# An antibody Fv against DamX

The starting design is an antibody Fv modelled against the cell division protein DamX from Pseudomonas fluorescens.

Target: MTVAKAAGGSWYAGQPTGNYVVQILGTSSESAAQNFVKEQGGEYRYFKKVLNGKPLYVITYGNFANRDAAVSAIKALPAKVQAGKPWPRTVASVQQELATTR

Starting design: VH: QVQLQQSGPELEKPGASVKISCKASGYTFTDYFMNWVKQSHGKSLEWIGLIDPEDGYTSYNQKFRGKATLTVDKSSSTAYMDLLSLTSEDSAVYFCAREDKRNQLDVYWGSGTPVTVSS VL: DIELTQSPAIMSASPGEKVTMTCSASSSDLLIHWYQQKSGTSPKRWIYDASVLESGVPGRFSGSGSGNSYSLTISSVEAEDDATYYCQQDMYAPFTFGSGTKVEIK

Modelled complex:
């Protein structure tokens, strides 16, 4: 399996594929993603993917053993983040997106 | 071809309730959030909330809590919004808008449902 | 709620003129999108993430900005640009819209 070389990508490659993360948002600006992660603290991370030839930086929260744990964790997020667009997704799906770049 | 077919215009009296539908076709319904947006005549757009059709997760603008209720029927690929206790302030065009959960670059708006509340 | 203030509320332009409209945010470093809405139609996302044009948007459109201040520019307006343009922040719920800038082409 090809490990992604994007910012933060090695962390996701090291996690169990059946675990879940909560996708928070995507942005074309790496500085915006970095600022979000910096302001929100240590359980937030981001990875880079390429979509239609352009970079997209995707911010995720946490690392959960199953979907129910990820869904429960959404309820503990700040109201503005919880009220947004949280999407529980597998680590495998993130690894797949990281692996499809060239 | 992607379509969001919204239900037709509604004319209601104050105090009534209305249920607006948004039938999706041409894509995988559960891959997209469904947003709802209000546009009063001559005014800007207001985000009401969204629903994830996969598991029924909802997020509401606090202004619309108690006013709007979002639901889906996965078997018919239809999203619904119930508006309760109508007043003249609820007169508006209401849009559904799907949004790709994965890449957020793919947004498509329905044609809108006019709701008129008259005394 | 994050407030987006658009200016001007209304503007007129002749074909070929350059127009610029602004969106001022009450909080910094947001995810800003622009929508175009023609009379009697649904809004269409026109520019996303401040500066990236949606597919099919003419090259005469551009977006810029950061921090608290964003702008949309049409380098040489055409008749079909007659519409209302809304900015939207898409970072923190509720996802608020600006009040709009109506562009009237003579």
């Amino acid at each position: 399996m090809t490990v992604a070389k994007a910012a933060g990508g090695s962390w996701y490659a090291g996690q169990p594929t059946g675990n879940y993360v909560v996708q928070i948002l995507g942005t074309s600006s790496e500085s915006a993603a970095q600022n979000f992660v910096k302001e929100q603290g240590g359980e937030y991370r981001y990875f880079k993917k390429v979509l239609n030839g352009k970079p997209l930086y995707v911010i995720t929260y946490g690392n959960f053993a199953n979907r129910d744990a990820a869904v429960s964790a959404i309820k503990a997020l700040p109201a503005k983040v919880q009220a947004g667009k949280p999407w529980p997704r597998t680590v495998a799906s993130v690894q797949q997106e990281l692996a499809t770049t060239r | 071809q992607v379509q969001l077919q919204q239900s037709g215009p509604e004319l209601e009296k104050p105090g009534a309730s209305v249920k607006i539908s948004c039938k999706a076709s041409g894509y995988t319904f559960t891959d997209y959030f469904m947003n709802w947006v209000k546009q009063s005549h001559g005014k800007s757009l207001e985000w009401i909330g969204l629903i994830d059709p996969e598991d029924g997760y909802t997020s509401y603008n606090q202004k619309f809590r108690g006013k709007a209720t979002l639901t889906v029927d996965k078997s018919s690929s239809t999203a619904y919004m119930d508006l309760l206790s109508l007043t003249s302030e609820d007169s508006a065009v209401y849009f559904c808008a799907r949004e790709d959960k994965r890449n957020q670059l793919d947004v498509y708006w329905g044609s809108g449902t006019p709701v008129t509340v008259s005394s | 709620d994050i407030e987006l203030t658009q200016s001007p509320a209304i503007m007129s332009a002749s074909p070929g003129e350059k127009v610029t409209m602004t969106c001022s945010a009450s909080s910094s470093d947001l995810l800003i999108h622009w929508y175009q809405q023609k009379s009697g139609t649904s809004p269409k996302r026109w520019i996303y993430d401040a500066s990236v044009l949606e597919s099919g948007v003419p090259g005469r459109f551009s977006g810029s900005g950061s921090g608290n201040s964003y702008s949309l520019t049409i380098s040489s307006v055409e008749a079909e640009d007659d519409a209302t343009y809304y900015c939207q922040q898409d970072m923190y719920a509720p996802f608020t819209f600006g009040s709009g800038t109506k562009v009237e082409i003579k």

H: and L: mark the antibody's heavy and light chains, each numbered sequentially; unprefixed residues belong to the target.

The Fv surrounds the loop residue Lys85 with H:Phe33, H:Leu50, L:Phe95 and the acids H:Glu99 and L:Asp90. CDR-H3 lies against the target's strands, CDR-H2 reaches the helical Arg67, and CDR-L2 meets Thr27 and Ser28. Every structure and outcome here comes from computation, with nothing measured in an assay.

## Around the Lys85 loop and the light-chain edge

Round 1. What follows from L:Y48R + L:F95N, in the framework and CDR-L3?

Result: Predicted binding is much weaker, and no reliable pose emerges. L:Tyr48 has no steady contact to lose, whereas L:Phe95 rests against Gly84 and Lys85. A small amide probably covers that loop poorly, though the added charge may also matter.

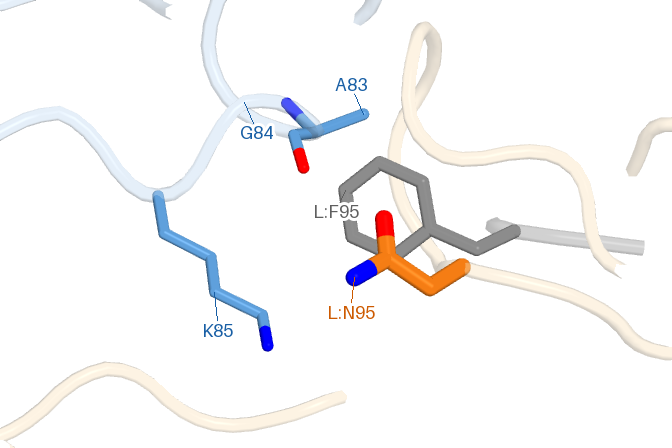
L:F95N beside Ala83, Gly84 and Lys85, with the old side chain gray, the new one orange and the target blue. Dashes in these pictures mark polar contacts in a single prediction; a bond that most other predictions lack is treated as absent in the text.

Round 2. How does H:Y57K + L:E54L, in CDR-H2 and CDR-L2, fare?

Result: Predicted affinity increases greatly, and this becomes the working design. H:Lys57 gives up the tyrosine's contact with Pro86 and hydrogen bond to the Gln82 backbone. H:Ser59 releases Ala83, while H:Phe33 gains Trp87. Neither residue at L:54 makes steady contact, so the contacts hardly explain the gain.

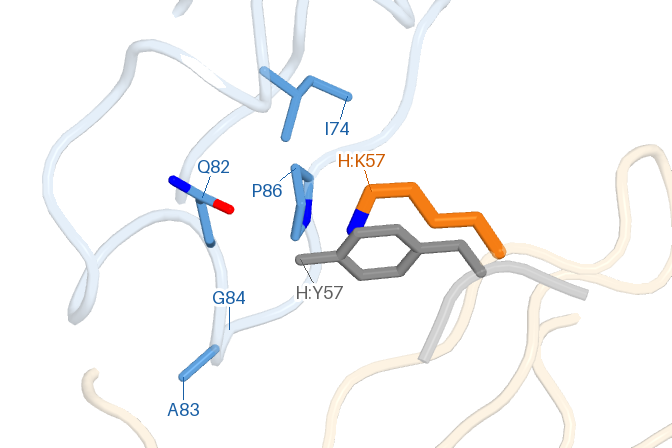
H:Y57K near Gln82, Ala83 and Pro86.

Round 3. What about L:L31A + L:S51D, in CDR-L1 and CDR-L2?

Result: The pair is predicted to be very harmful. L:Ala31 loses the leucine's faint touch on Gly26, while L:Asp51 gains a salt bridge to Lys54 and further contacts appear at Asn52 and Ala32. These gains leave the decline unexplained; an exposed salt bridge may be worth little.

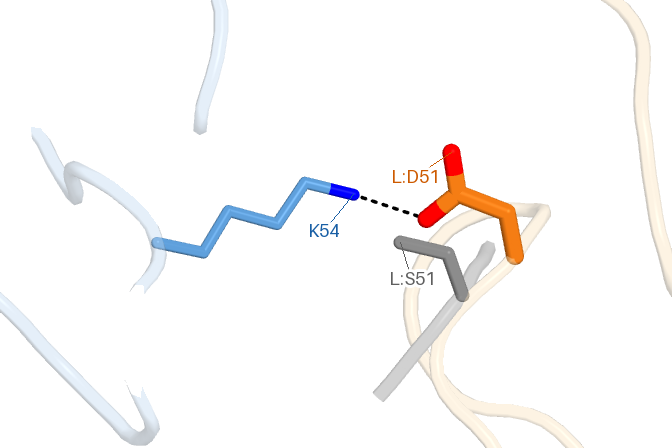
L:S51D with Lys54.

Round 4. What does H:D55G + H:E99D, in CDR-H2 and CDR-H3, do?

Result: Predicted affinity falls sharply, with no trustworthy pose. In the working design, H:Asp55 pairs with Arg67 and H:Glu99 with Lys85. Glycine removes one charge and aspartate shortens the other's reach, so both pairings may suffer.

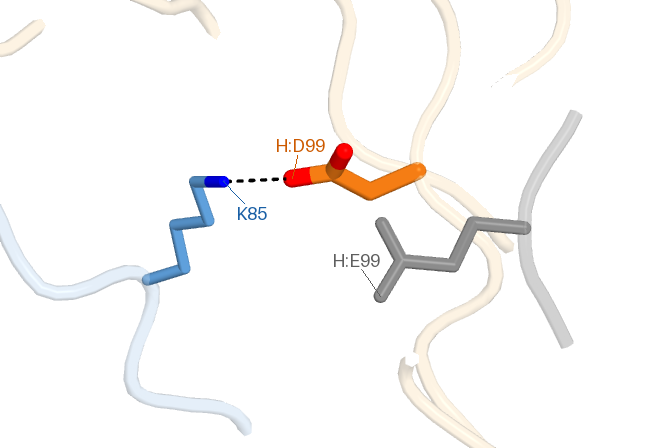
H:E99D with Lys85.

Round 5. And H:F33V + L:Y48N, in CDR-H1 and the framework?

Result: Predicted binding is far weaker, and the Fv cannot be placed confidently. H:Phe33 spans Lys85 and Trp87, a gap valine is probably too small to fill. The ring of L:Tyr48, which grazes Leu56, disappears too.

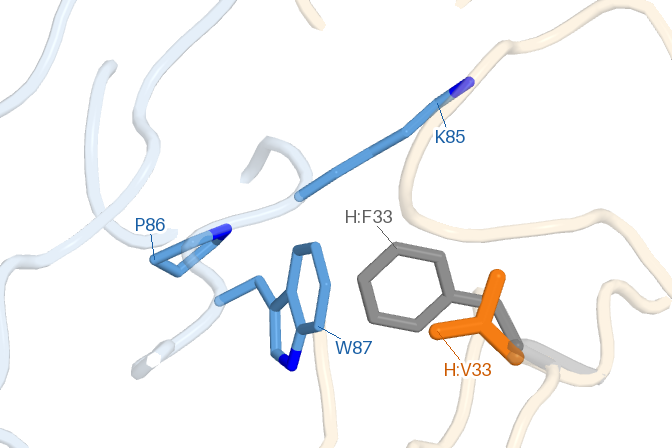
H:F33V overlaid on the earlier pose, near Lys85, Pro86 and Trp87.

Round 6. Within CDR-L3, what comes of L:D90N + L:Y92F?

Result: Predicted affinity decreases steeply, and the pose is uncertain. L:Tyr92 has no steady contact in the working design, but L:Asp90 forms a salt bridge with Lys85. Asparagine keeps the shape without the charge, making it the likelier cause.

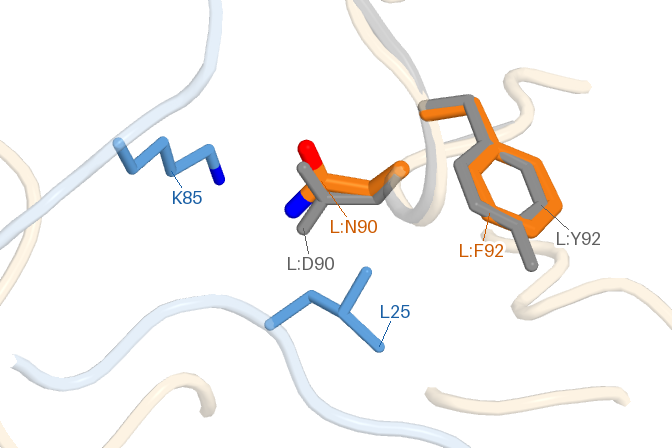
L:D90N + L:Y92F overlaid on the earlier pose, near Leu25 and Lys85.

## CDR-H3 and the target's strands

Round 7. How does H:D55T + H:R102D, in CDR-H2 and CDR-H3, compare?

Result: These changes are predicted to be severely harmful, leaving no dependable pose. H:Arg102 sits near the like-charged Arg89, so an acid looks attractive. Yet the arginine also lies against Trp87, which short aspartate may not manage, and threonine removes the charge facing Arg67.

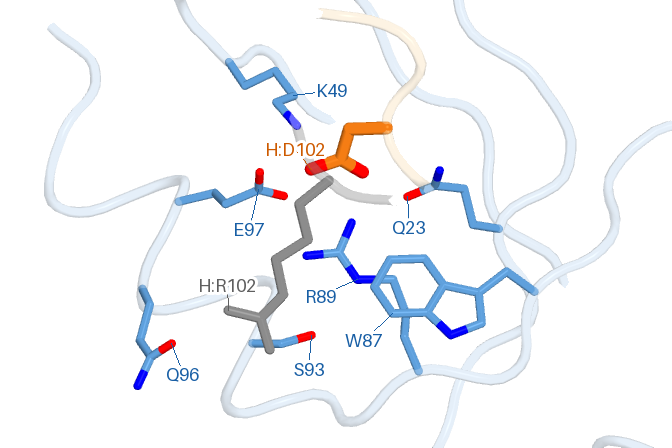
H:R102D overlaid on the earlier pose, near Lys49, Trp87 and Arg89.

Round 8. What happens with H:L105I + L:D49Y, in CDR-H3 and CDR-L2?

Result: Predicted binding is about the same, and the working design stays. H:Ile105 keeps the contact with Leu51. L:Tyr49 trades the aspartate's hydrogen bond to Ser28 for packing against Leu51 and Leu56, and H:Arg102 gains a salt bridge to Glu97. Gains and losses may cancel.

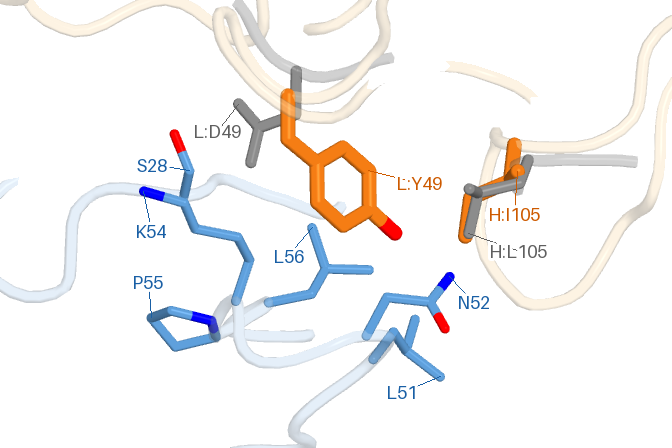
H:L105I + L:D49Y near Ser28, Leu51 and Leu56.

Round 9. What does H:Q104P + H:L105I, both in CDR-H3, bring?

Result: Predicted affinity increases, and both changes are kept. H:Gln104 only brushes Gln23 and Lys49, whereas proline settles against Leu56. H:Ile105 loosens its contact with Leu51, and H:Arg102 now lies against Arg89. Proline plausibly suits this nonpolar patch and stiffens the loop, but it is never tested alone.

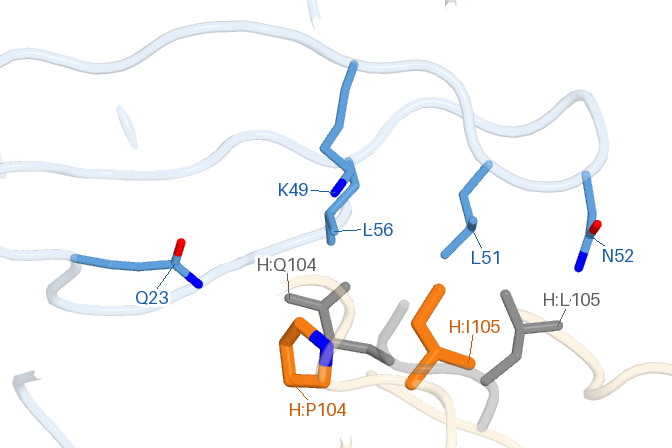
H:Q104P + H:L105I near Lys49, Leu51 and Leu56.

Round 10. What of L:Y48F + L:M91K, in the framework and CDR-L3?

Result: Predicted binding weakens greatly. The pose shifts, with L:48 leaving Leu56, L:91 leaving Leu25 and L:Phe95 losing Gly84. A charged lysine is probably a poor substitute for methionine against a leucine.

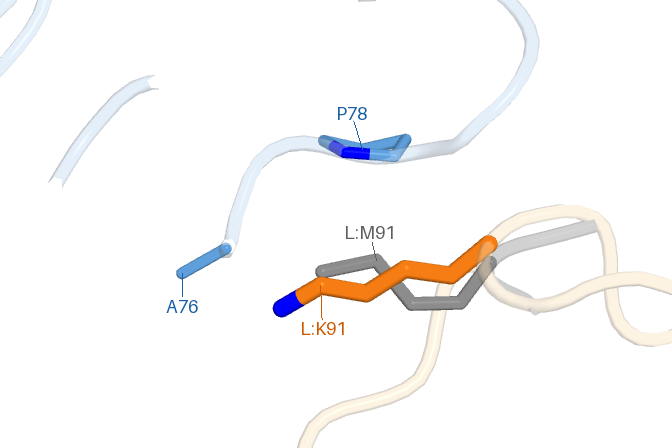
L:M91K near Ala76 and Pro78, with the old binder overlaid on the new pose.

Round 11. Where does H:K57Y + H:P104N, in CDR-H2 and CDR-H3, lead?

Result: Predicted affinity drops a long way. The restored tyrosine regains Gln82 and Pro86, and H:Ser59 regains Ala83, but H:Asn104 abandons Leu56 and only skims Gly26 and Lys85. Either change could be responsible, and recovering hydrogen bonds does not ensure a better prediction.

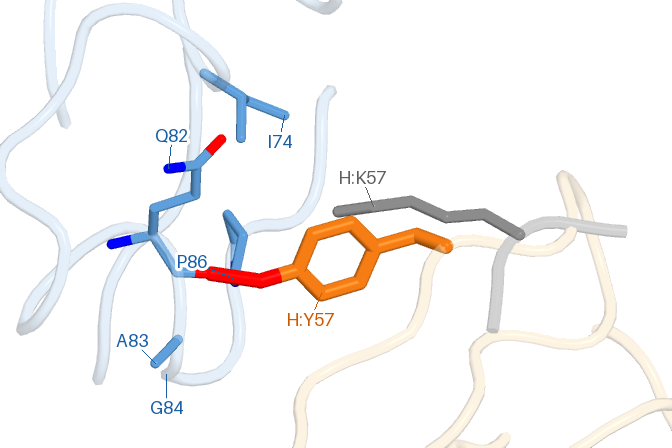
H:K57Y near Gln82, Ala83 and Pro86.

## Charged pairs and aromatic contacts

Round 12. How does H:D55N + L:D90E, in CDR-H2 and CDR-L3, perform?

Result: The combination is predicted to be strongly harmful. L:Glu90 keeps the salt bridge with Lys85, but neutral H:Asn55 loses the one with Arg67. That loss fits the earlier substitutions at H:55, although the longer glutamate may also disturb the fit.

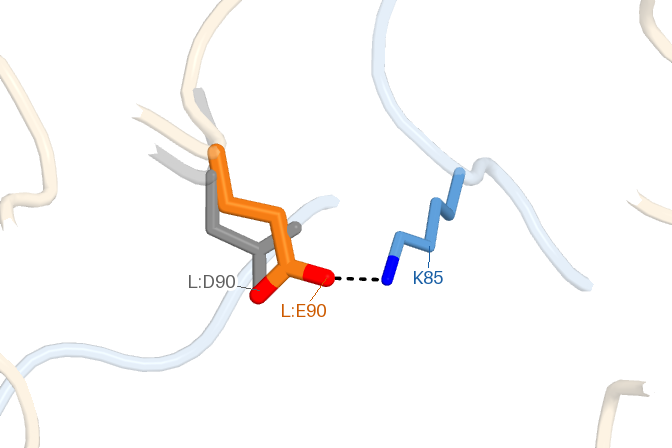
L:D90E with Lys85.

Round 13. And H:E99D + L:L31I, in CDR-H3 and CDR-L1?

Result: Predicted binding is much weaker. H:Asp99 still pairs with Lys85 but no longer lies along it, L:Ile31 remains marginal, and L:Met91 loses Leu25. Together with round 4, this suggests that glutamate's length matters as well as its charge.

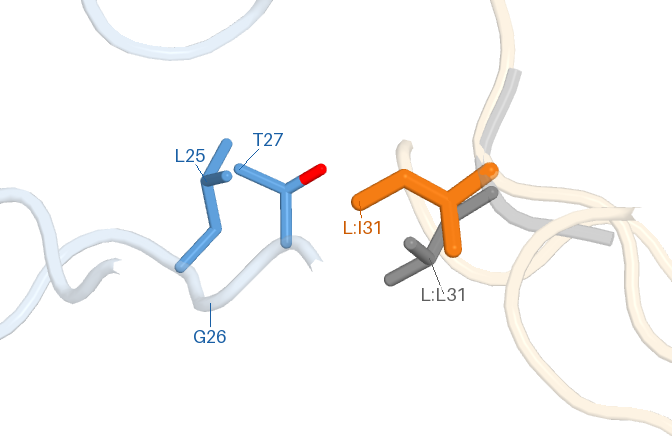
L:L31I near Leu25, Gly26 and Thr27.

Round 14. Within CDR-H3, what does H:K101F + H:R102Q do?

Result: Predicted affinity decreases heavily, and no convincing pose remains. Both original residues lie against Trp87, while their backbones hydrogen-bond to Gln23, Trp87 and Lys49. Long, positive side chains may suit the tryptophan ring and help position that backbone.

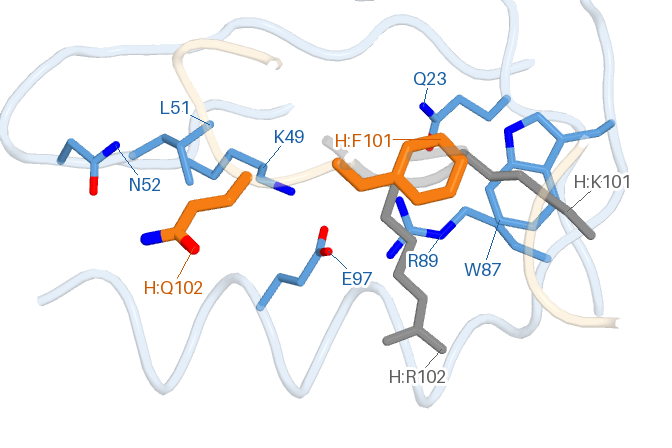
H:K101F + H:R102Q overlaid on the earlier pose, near Gln23, Lys49 and Trp87.

Round 15. What comes of L:D29Y + L:Y48F, in CDR-L1 and the framework?

Result: Predicted binding is stronger, and the working design takes both changes. L:Phe48 keeps the contact with Leu56, and neither residue at L:29 touches the target steadily. L:Leu31 gains Thr27 and L:Met91 gains Phe36, so the benefit may be indirect. In hindsight, L:M91K looks the likelier cause in round 10.

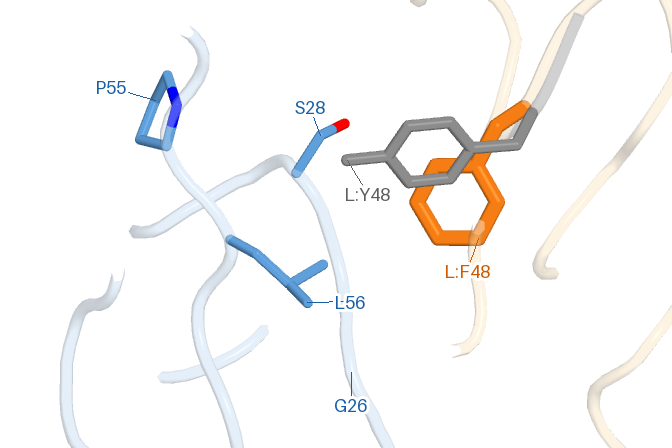
L:Y48F near Gly26, Ser28 and Leu56.

Round 16. How does H:K101D + L:L31V, in CDR-H3 and CDR-L1, turn out?

Result: Predicted binding is far weaker, with the placement unresolved. A short acid replaces the lysine lying against Trp87, and valine may fall short of Thr27. Either could cost packing.

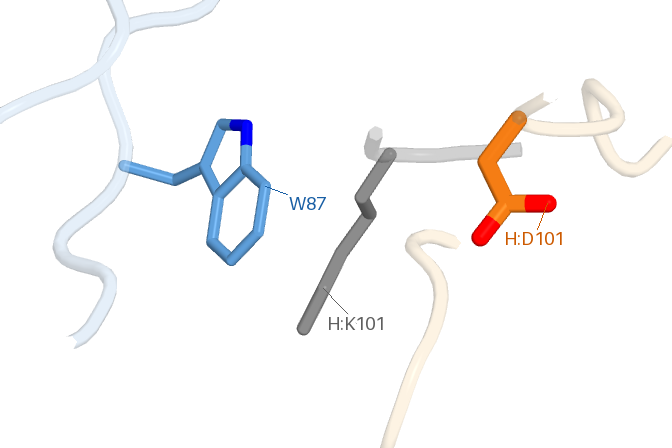
H:K101D overlaid on the earlier pose, beside Trp87.

Round 17. What follows from H:K101W + L:F95Y, in CDR-H3 and CDR-L3?

Result: Predicted affinity again falls sharply, without a reliable pose. Tryptophan adds rigid bulk beside Trp87, and tyrosine adds a hydroxyl to the ring covering Gly84 and Lys85. Crowding at either site is plausible.

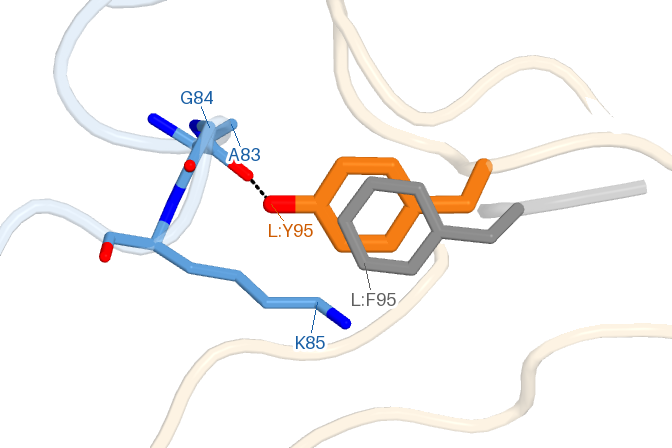
L:F95Y near Ala83, Gly84 and Lys85.

## What the target wants

The best design comes from round 15 and carries H:Y57K + H:Q104P + H:L105I + L:D29Y + L:Y48F + L:E54L. Its interface is modelled with confidence, and its predicted binding is far stronger than the starting design's.

Final design: VH: QVQLQQSGPELEKPGASVKISCKASGYTFTDYFMNWVKQSHGKSLEWIGLIDPEDGKTSYNQKFRGKATLTVDKSSSTAYMDLLSLTSEDSAVYFCAREDKRNPIDVYWGSGTPVTVSS VL: DIELTQSPAIMSASPGEKVTMTCSASSSYLLIHWYQQKSGTSPKRWIFDASVLLSGVPGRFSGSGSGNSYSLTISSVEAEDDATYYCQQDMYAPFTFGSGTKVEIK

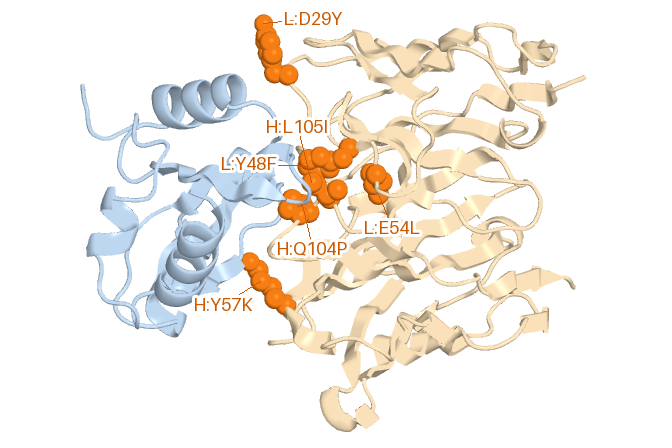
The final complex, with the target pale blue, the binder pale orange and the changed side chains as orange spheres.

Because changes always come in pairs, preferences at single positions are inferences. The predictions favor enclosing Lys85 with the acids H:Glu99 and L:Asp90 and the nonpolar H:Phe33, H:Leu50 and L:Phe95. They favor an acid at H:55 facing Arg67, joined in the final model by H:Glu54, and long, positive side chains at H:101 and H:102 against Trp87.

Nonpolar surfaces appear to want nonpolar partners: H:Pro104 and L:Phe48 at Leu56, L:Met91 at Leu25 and Phe36, and L:Leu31 at Thr27. The better designs carry lysine at H:57, while L:49 seems to tolerate aspartate or tyrosine.

The predictions argue against neutralizing or resizing the acids at Lys85, removing the charge at H:55, altering the rings at H:33 and L:95, putting an acid or aromatic at H:101, or placing a charge at L:91.